Designing a nanobody against a Maribacter STAS/SEC14 domain protein

The surface this nanobody covers is mostly helical, with aromatic side chains set among charged ones. It belongs to a STAS/SEC14 domain-containing protein from Maribacter, and the sequence shown may be just one domain. All structures and binding outcomes here are computed, and none has been measured.

Target sequence: MGWKSEYNNVENIMELTLEGVMDFKTLTEAIFIIVESAKNHNTVKYLADCRLVMTEFGRGQIFELINRFFPEWDIPIGSIVSIIEPKDIDAKTKAEFYVYAVKKLGWDADIFPNRKRALEWLNKH

Starting nanobody: QVQLQESGGGLVQAGDSLRLSCTTSGSFTNKYTMGWFRQAPGEEREFGASINRHGRTNYADSVKGRFTISRDNAKNTVYLQMNSLKAEDTAVYYCAASLYFSPLRPEEYYYWGQGTQVTVSS

In silico complex, binder last:
């Protein structure tokens, strides 16, 4: 399985790890499950570890995910997403576009070079 | 882990009605698009009907007007009411679940049941 999720009860955040070749179908399922789990734990904070992911989807699919799927999932206003940047250049570009797009939805999001910085940013919110 | 289980298949005569049920192992029917596919011997799985989490339905032209998909989220169950059955409706019927809005192709579905046989005799 190219992804896993975990609730970090110390920090009250949902952690998602993506690795390997990720297609749109798998990405959509991973995000849906972590969003449902976040609701169950009453958190709007997410940490996404994307260091080892490569993507088989385009910006159009990212746009569809954010603008059509997310509204149907009733994601809480003010969601906060911290991303540990992918090492793969194409995947990093996709993650940067994701950050740009969710910020237009009113989320607070950013991308970082390592886990320490990603967590520090997330915990300041 | 999601489990889907079809029931209600059987042998009927042309013109008869039959109701298929698909029970899920969790609260799935209010979160996923649920669909019914069918597969006749030697053929690929063919889309029949779907109902998304908001209740919007979609039907293949071959069953439109005769089949009705519905759900009962409290029972974690999706139904396919099949009326005016024809011999060409003979197939194994599969229940499936997807996160897509209007998934028409089998590869867009994440989870599948084992199938239930429907046989329509002349």
């Amino acid at each position: 399985m190219g992804w896993k999720s975990e609730y970090n009860n110390v920090e009250n955040i949902m952690e998602l790890t993506l690795e390997g070749v990720m297609d749109f179908k798998t990405l959509t399922e991973a995000i849906f499950i972590i969003v449902e789990s976040a609701k169950n734990h009453n958190t709007v904070k997410y940490l996404a570890d994307c260091r080892l992911v490569m993507t088989e989807f385009g910006r159009g699919q990212i746009f569809e995910l954010i603008n059509r799927f997310f509204p149907e999932w009733d994601i809480p206003i003010g969601s906060i997403v911290s991303i540990i940047e992918p090492k793969d250049i194409d995947a990093k570009t996709k993650a940067e576009f994701y950050v740009y797009a969710v910020k237009k939805l009113g989320w607070d999001a950013d991308i970082f070079p390592n886990r320490k910085r990603a967590l520090e940013w997330l915990n300041k919110h | 882990q999601v489990q889907l289980q079809e029931s209600g298949g059987g042998l009927v005569q042309a013109g008869d009605s039959l109701r298929l049920s698909c029970t899920t192992s969790g609260s799935f029917t209010n979160k996923y698009t649920m669909g019914w596919f069918r597969q006749a011997p030697g053929e690929e799985r063919e889309f029949g009907a779907s109902i998304n989490r908001h209740g919007r339905t979609n039907y293949a032209d071959s069953v439109k007007g005769r089949f009705t998909i519905s759900r009962d989220n409290a029972k974690n169950t999706v139904y396919l009411q099949m009326n005016s059955l024809k011999a060409e409706d003979t197939a194994v019927y599969y229940c499936a679940a997807s996160l897509y809005f209007s998934p028409l192709r089998p590869e867009e579905y994440y989870y599948w049941g084992q199938g239930t046989q429907v046989t329509v005799s002349s």

Numbering runs sequentially along each chain rather than following an antibody scheme. Mutations are always in the binder, whose binding loops are CDR1, CDR2 and CDR3. Each design is built on, and compared with, the best so far, called the working design.

1. Problem: Binder Y32 in CDR1 rests on target F32. In CDR3, F101 lies against target R68, F69 and E72, while E108 grazes target K25. How does Y32L/F101P/E108D affect the thermodynamic favourability of binding? Solution: It is predicted to rise sharply, and this becomes the working design. L32 and P101 keep the same partners, and D108 makes no lasting contact. Binder F28 gains target F32 and E36, and binder N52 hydrogen-bonds to target E72. Proline may stiffen CDR3 usefully, but no single mutation can be credited.

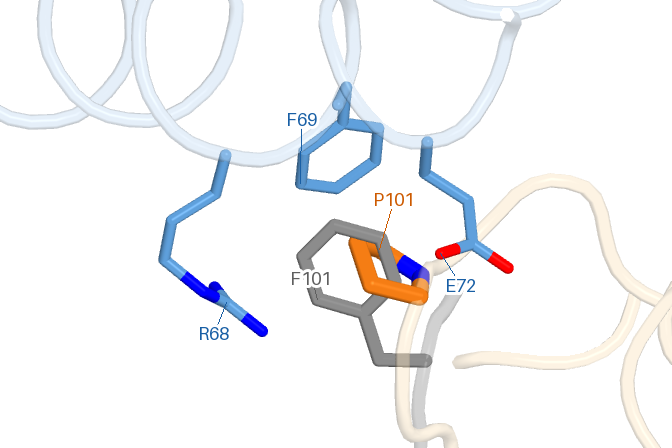
F101P beside target R68, F69 and E72, with the old side chain gray, the new one orange and target residues blue. Each close-up shows one of several predicted models, with close polar atoms joined by dashes; a bond that most other predictions lack is treated as absent in the text.

2. Problem: In CDR3, the backbone of E107 hydrogen-bonds to target K25, while D108 has no stable partner. Should E107F/D108E be avoided? Solution: No, it boosts predicted binding and is carried forward. F107 keeps the backbone bond, and the restored E108 stays unengaged. Binder L99 trades target T28 for W73, and binder Y110 moves its hydrogen bond from target K25 to T28. These shifts do not clearly explain the gain.

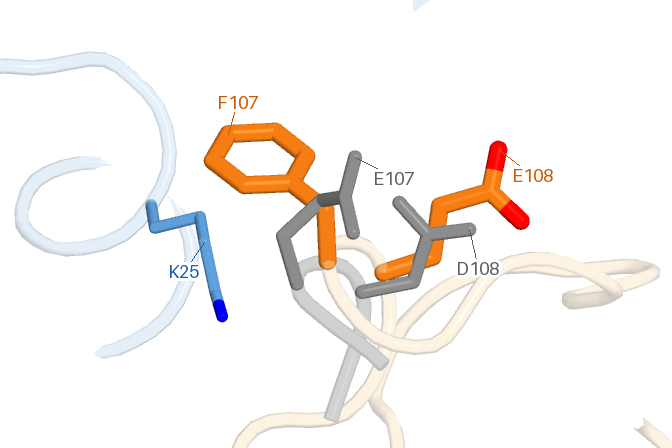
E107F/D108E with target K25.

3. Problem: Binder P101 touches target R68, F69 and E72, and F107 bonds through its backbone to target K25. Determine whether binding rises after P101L/F107E. Solution: No, predicted binding falls, so the working design stands. L101 touches only target E72, adding a backbone hydrogen bond there. Binder E107 and Y109 let go of target K25, and binder R53 loses its salt bridge to target D74. Removing proline may change how the loop sits.

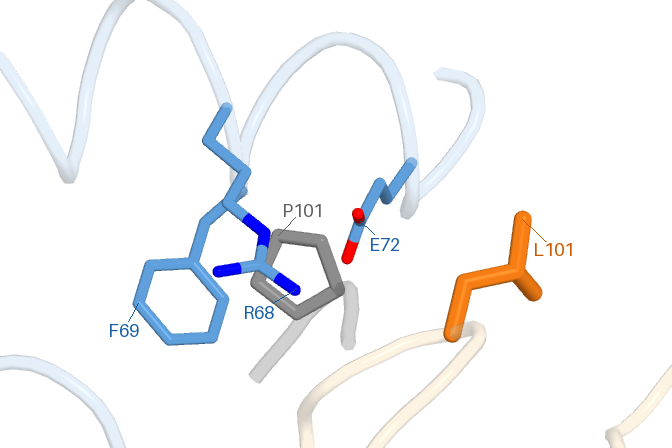
P101L with target R68, F69 and E72.

4. Problem: L99 in CDR3 contacts target E29, F32 and W73, with a backbone hydrogen bond to the last. Suppose L99P were introduced: what would happen to binding? Solution: It would likely improve, and the mutation is kept. P99 retains target F32 and the bond to W73, while binder Y100 gains target T28 and binder F28 gains target S37. Since proline itself touches less, the benefit may come from restraining the backbone.

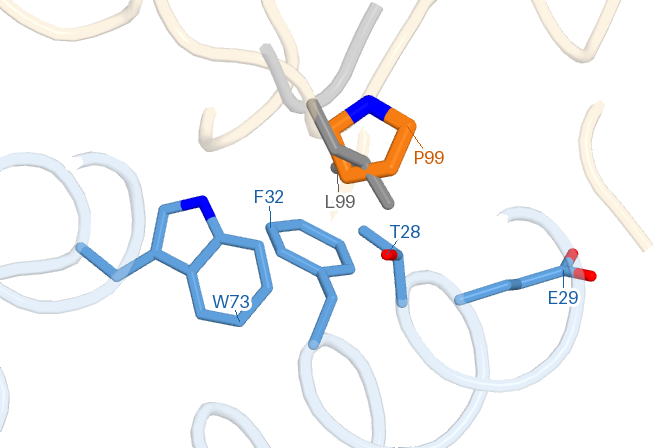
L99P with target T28, E29, F32 and W73.

5. Problem: Binder P101 now rests on target F69 and E72. Y110, also in CDR3, lies against target K25 and E29 and hydrogen-bonds to that lysine's backbone. True or false: with P101R/Y110R, the nanobody no longer binds as well as the working design. Solution: True, it is predicted to bind far less well, and the pair is dropped. The binder cannot be placed reliably, so its contacts are unknown. Long, positive side chains may suit the surroundings of target K25 and R68 poorly, or losing proline may be enough.

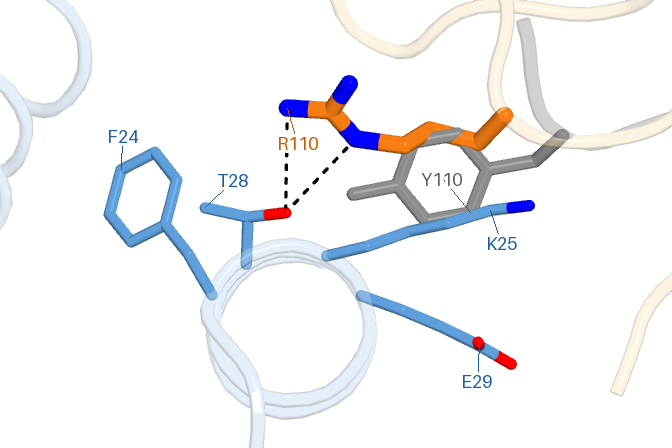
Y110R with target F24, K25, T28 and E29.

6. Problem: Binder P101 still sits against target F69 and E72. How does P101L alone affect the favourability of binding? Solution: It goes down steeply in the prediction, so proline stays. Leucine gains a backbone hydrogen bond to target E72 but leaves F69. Farther away, binder F28 loses target F32, and binder R53 loses target W73 and D74. Proline's compact, rigid ring probably helps seat the other loops too.

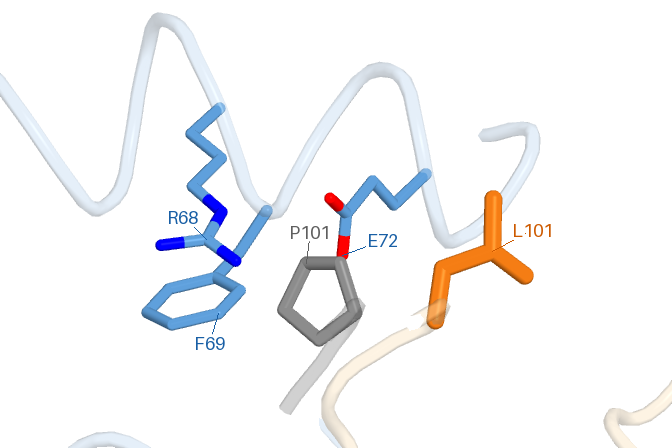
P101L beside target R68, F69 and E72.

7. Problem: In CDR3, Y100 contacts target T28 and F69, P101 contacts target F69 and E72, and P106 has no consistent partner. Should Y100F/P101V/P106A be avoided? Solution: Yes, predicted binding drops greatly, and the set is discarded. F100 adds target W73, but V101 loses target F69, and binder F28 and R53 suffer the same losses as with P101L. That resemblance points to position 101, although the other mutations may contribute.

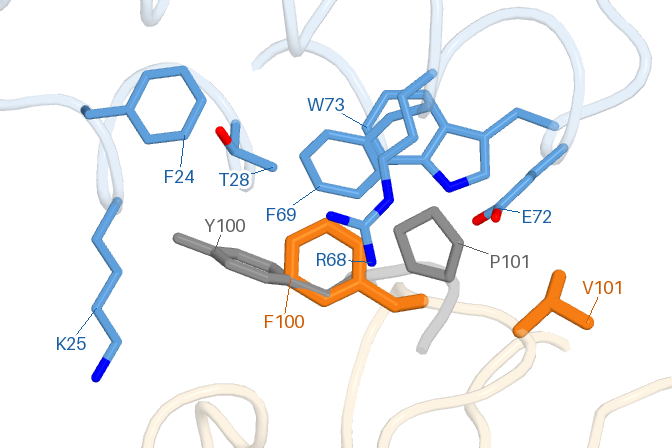
Y100F/P101V among target residues including T28, F69, E72 and W73.

8. Problem: Binder Y100 leans on target T28 and F69, and binder Y110 on target K25 and E29. Determine whether binding rises after Y100W/Y110H. Solution: No, predicted binding stays about flat, and the working design is unchanged. W100 touches target F24 and F69 and hydrogen-bonds to T28. H110 reproduces tyrosine's contacts, including its hydrogen bond to the target K25 backbone. Both positions appear to accept another polar aromatic ring.

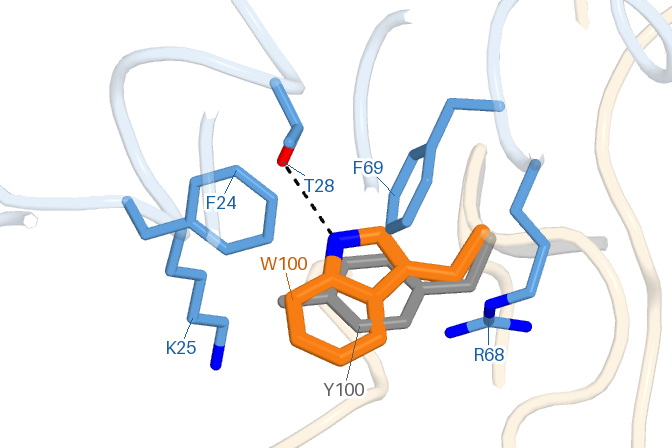
Y100W with target F24, K25, T28, R68 and F69.

9. Problem: Binder L32 meets target F32, and the backbone of binder F107 holds target K25. Suppose L32V/F107T were introduced: what would happen to binding? Solution: It would probably weaken greatly, so neither mutation is kept. Both new residues preserve those contacts, but binder F28 loses target E36 and S37. The shorter valine may let CDR1 shift, though its effect cannot be separated from threonine's.

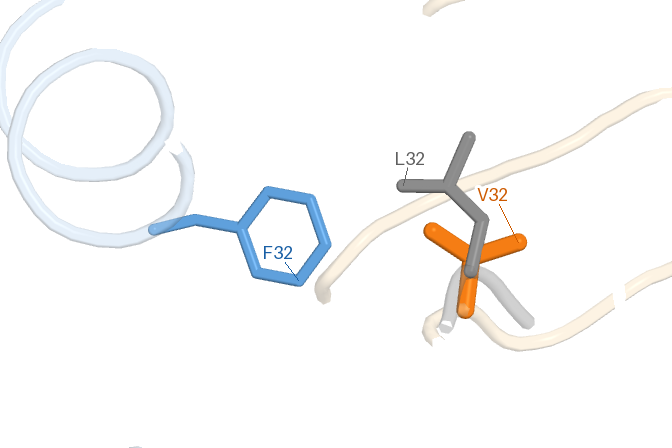
L32V with target F32.

10. Problem: Binder Y100 contacts target T28 and F69. True or false: with Y100W alone, the nanobody no longer binds as well as the working design. Solution: False, it is predicted to bind about as well, and tyrosine stays. Tryptophan keeps target F69 and exchanges T28 for F24, while binder P101 regains target R68. The larger ring seems to make an even trade.

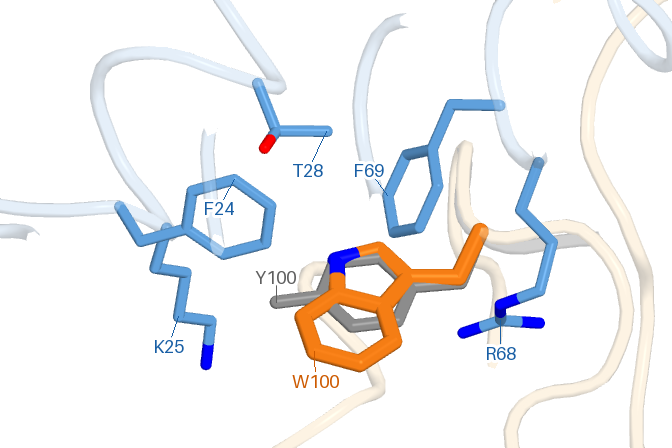
Y100W beside target F24, K25, T28, R68 and F69.

11. Problem: Binder Y110 covers target K25 and E29 and bonds to the lysine's backbone. How does Y110S affect the favourability of binding? Solution: It is essentially unaffected in the prediction, and the working design stands. Serine leaves target K25 and hydrogen-bonds to E29, while binder Y111 loses its own bond to that glutamate. Binder P99 gains target T28 and E29, which may offset the missing ring.

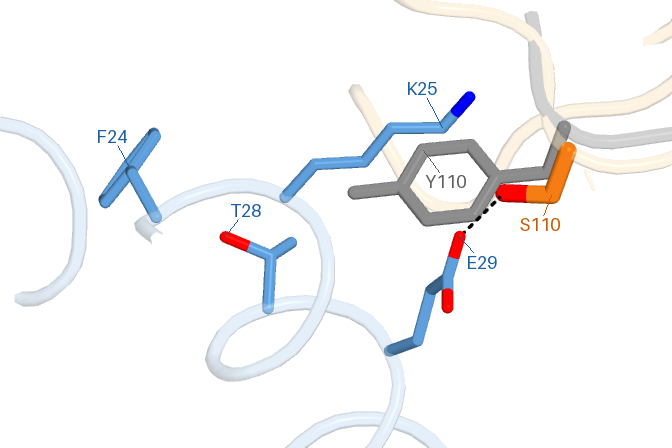
Y110S with target F24, K25, T28 and E29.

12. Problem: Binder Y100 touches target T28 and F69, P101 touches target F69 and E72, and F107 bonds to target K25. Should Y100R/P101L/F107E be avoided? Solution: Yes, predicted binding drops, and the set is rejected. R100 keeps target F69 and forms a salt bridge with E72, but approaches the like-charged target R68. L101 again leaves target F69, and binder E107 and Y109 release target K25. The drop is milder than with P101L alone, so the salt bridge may partly compensate.

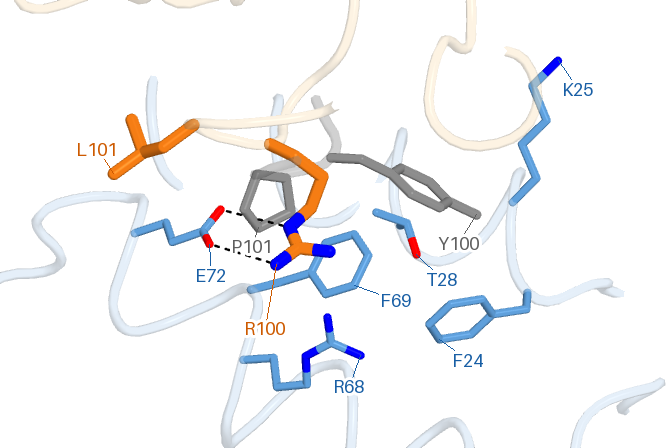
Y100R/P101L among target residues including T28, R68, F69 and E72.

13. Problem: S102 in CDR3 only brushes target R68. Determine whether binding rises after S102W. Solution: No, it is predicted to fall, so serine stays. Tryptophan hardly reaches target R68 either. Binder Y100 loses target T28, and binder F107 and Y109 lose their backbone bonds to target K25. The added bulk may displace the loop while offering little in return.

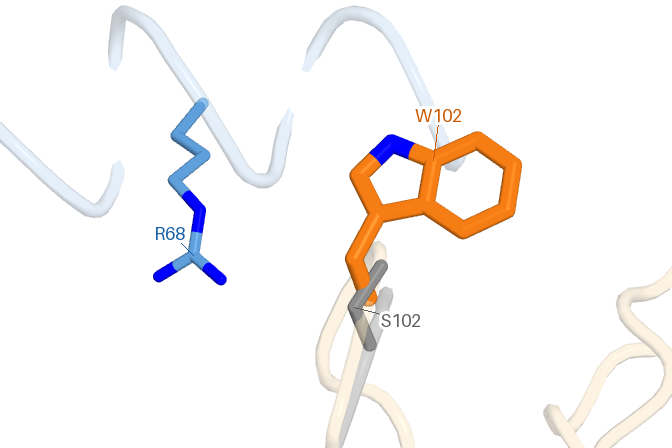
S102W with target R68.

14. Problem: Y109 in CDR3 hydrogen-bonds to target K25 through its backbone. Suppose Y109G were introduced: what would happen to binding? Solution: It would probably weaken severely, so tyrosine is retained. Glycine only skims target K25, binder F107 loses its bond there, and binder R53 loses its salt bridge to target D74. Even a backbone contact can depend on the side chain, here perhaps because glycine makes the loop too flexible.

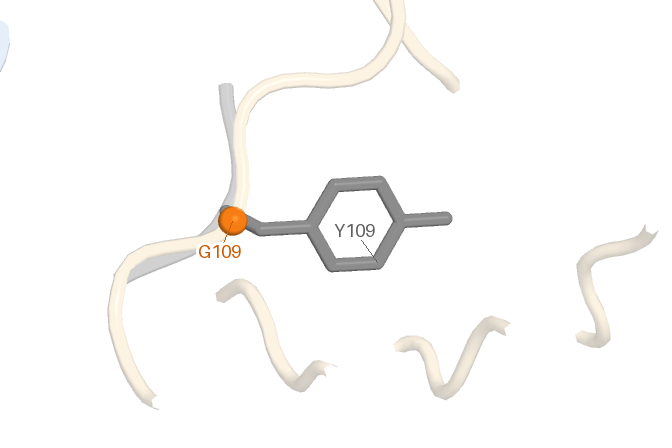
Y109G, with no target residue near enough to be drawn.

15. Problem: H54 in CDR2 hydrogen-bonds to target D74, and binder Y110 engages target K25 and E29. True or false: with H54K/Y110N, the nanobody no longer binds as well as the working design. Solution: False, predicted binding is about equal, and the pair is not adopted. K54 touches target E72 and forms a salt bridge with D74, but binder R53 loses its own bridge there. N110 merely rests against target K25. One charge pair apparently substitutes for another.

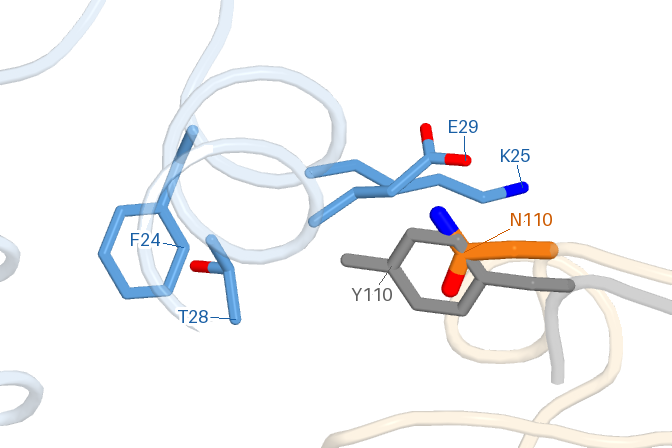
Y110N with target F24, K25, T28 and E29.

The best overall is design 4, which carries Y32L/L99P/F101P/E107F and is predicted to bind far better than the starting nanobody.

Final sequence: QVQLQESGGGLVQAGDSLRLSCTTSGSFTNKLTMGWFRQAPGEEREFGASINRHGRTNYADSVKGRFTISRDNAKNTVYLQMNSLKAEDTAVYYCAASPYPSPLRPFEYYYWGQGTQVTVSS

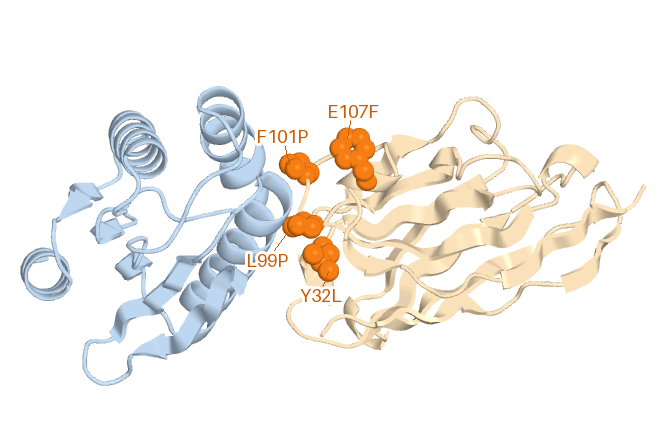
The final complex, with the target pale blue, the binder pale orange and side chains that differ from the start as orange spheres.

The predictions favor a binder that lays nonpolar side chains on this target's aromatic residues. Binder F28, L32 and P99, joined by K31, gather on target F32, while binder Y100 and P101 cover target F69. Proline is preferred to leucine at both 99 and 101, and position 100 accepts tyrosine or tryptophan.

Around that core, they favor polar partners. Binder R53 pairs with target E36 and D74, binder R56 with target E72, and binder H54 hydrogen-bonds to target D74. The backbones of binder F107 and Y109 hold target K25, although phenylalanine's own contribution is never isolated. Binder Y110 and Y111 meet target E29, with position 110 tolerating smaller polar residues.

The predictions argue against replacing P101, putting tryptophan at 102 or glycine at 109, and combining L32V with F107T. They appear to reward keeping the loops seated more than adding any single contact.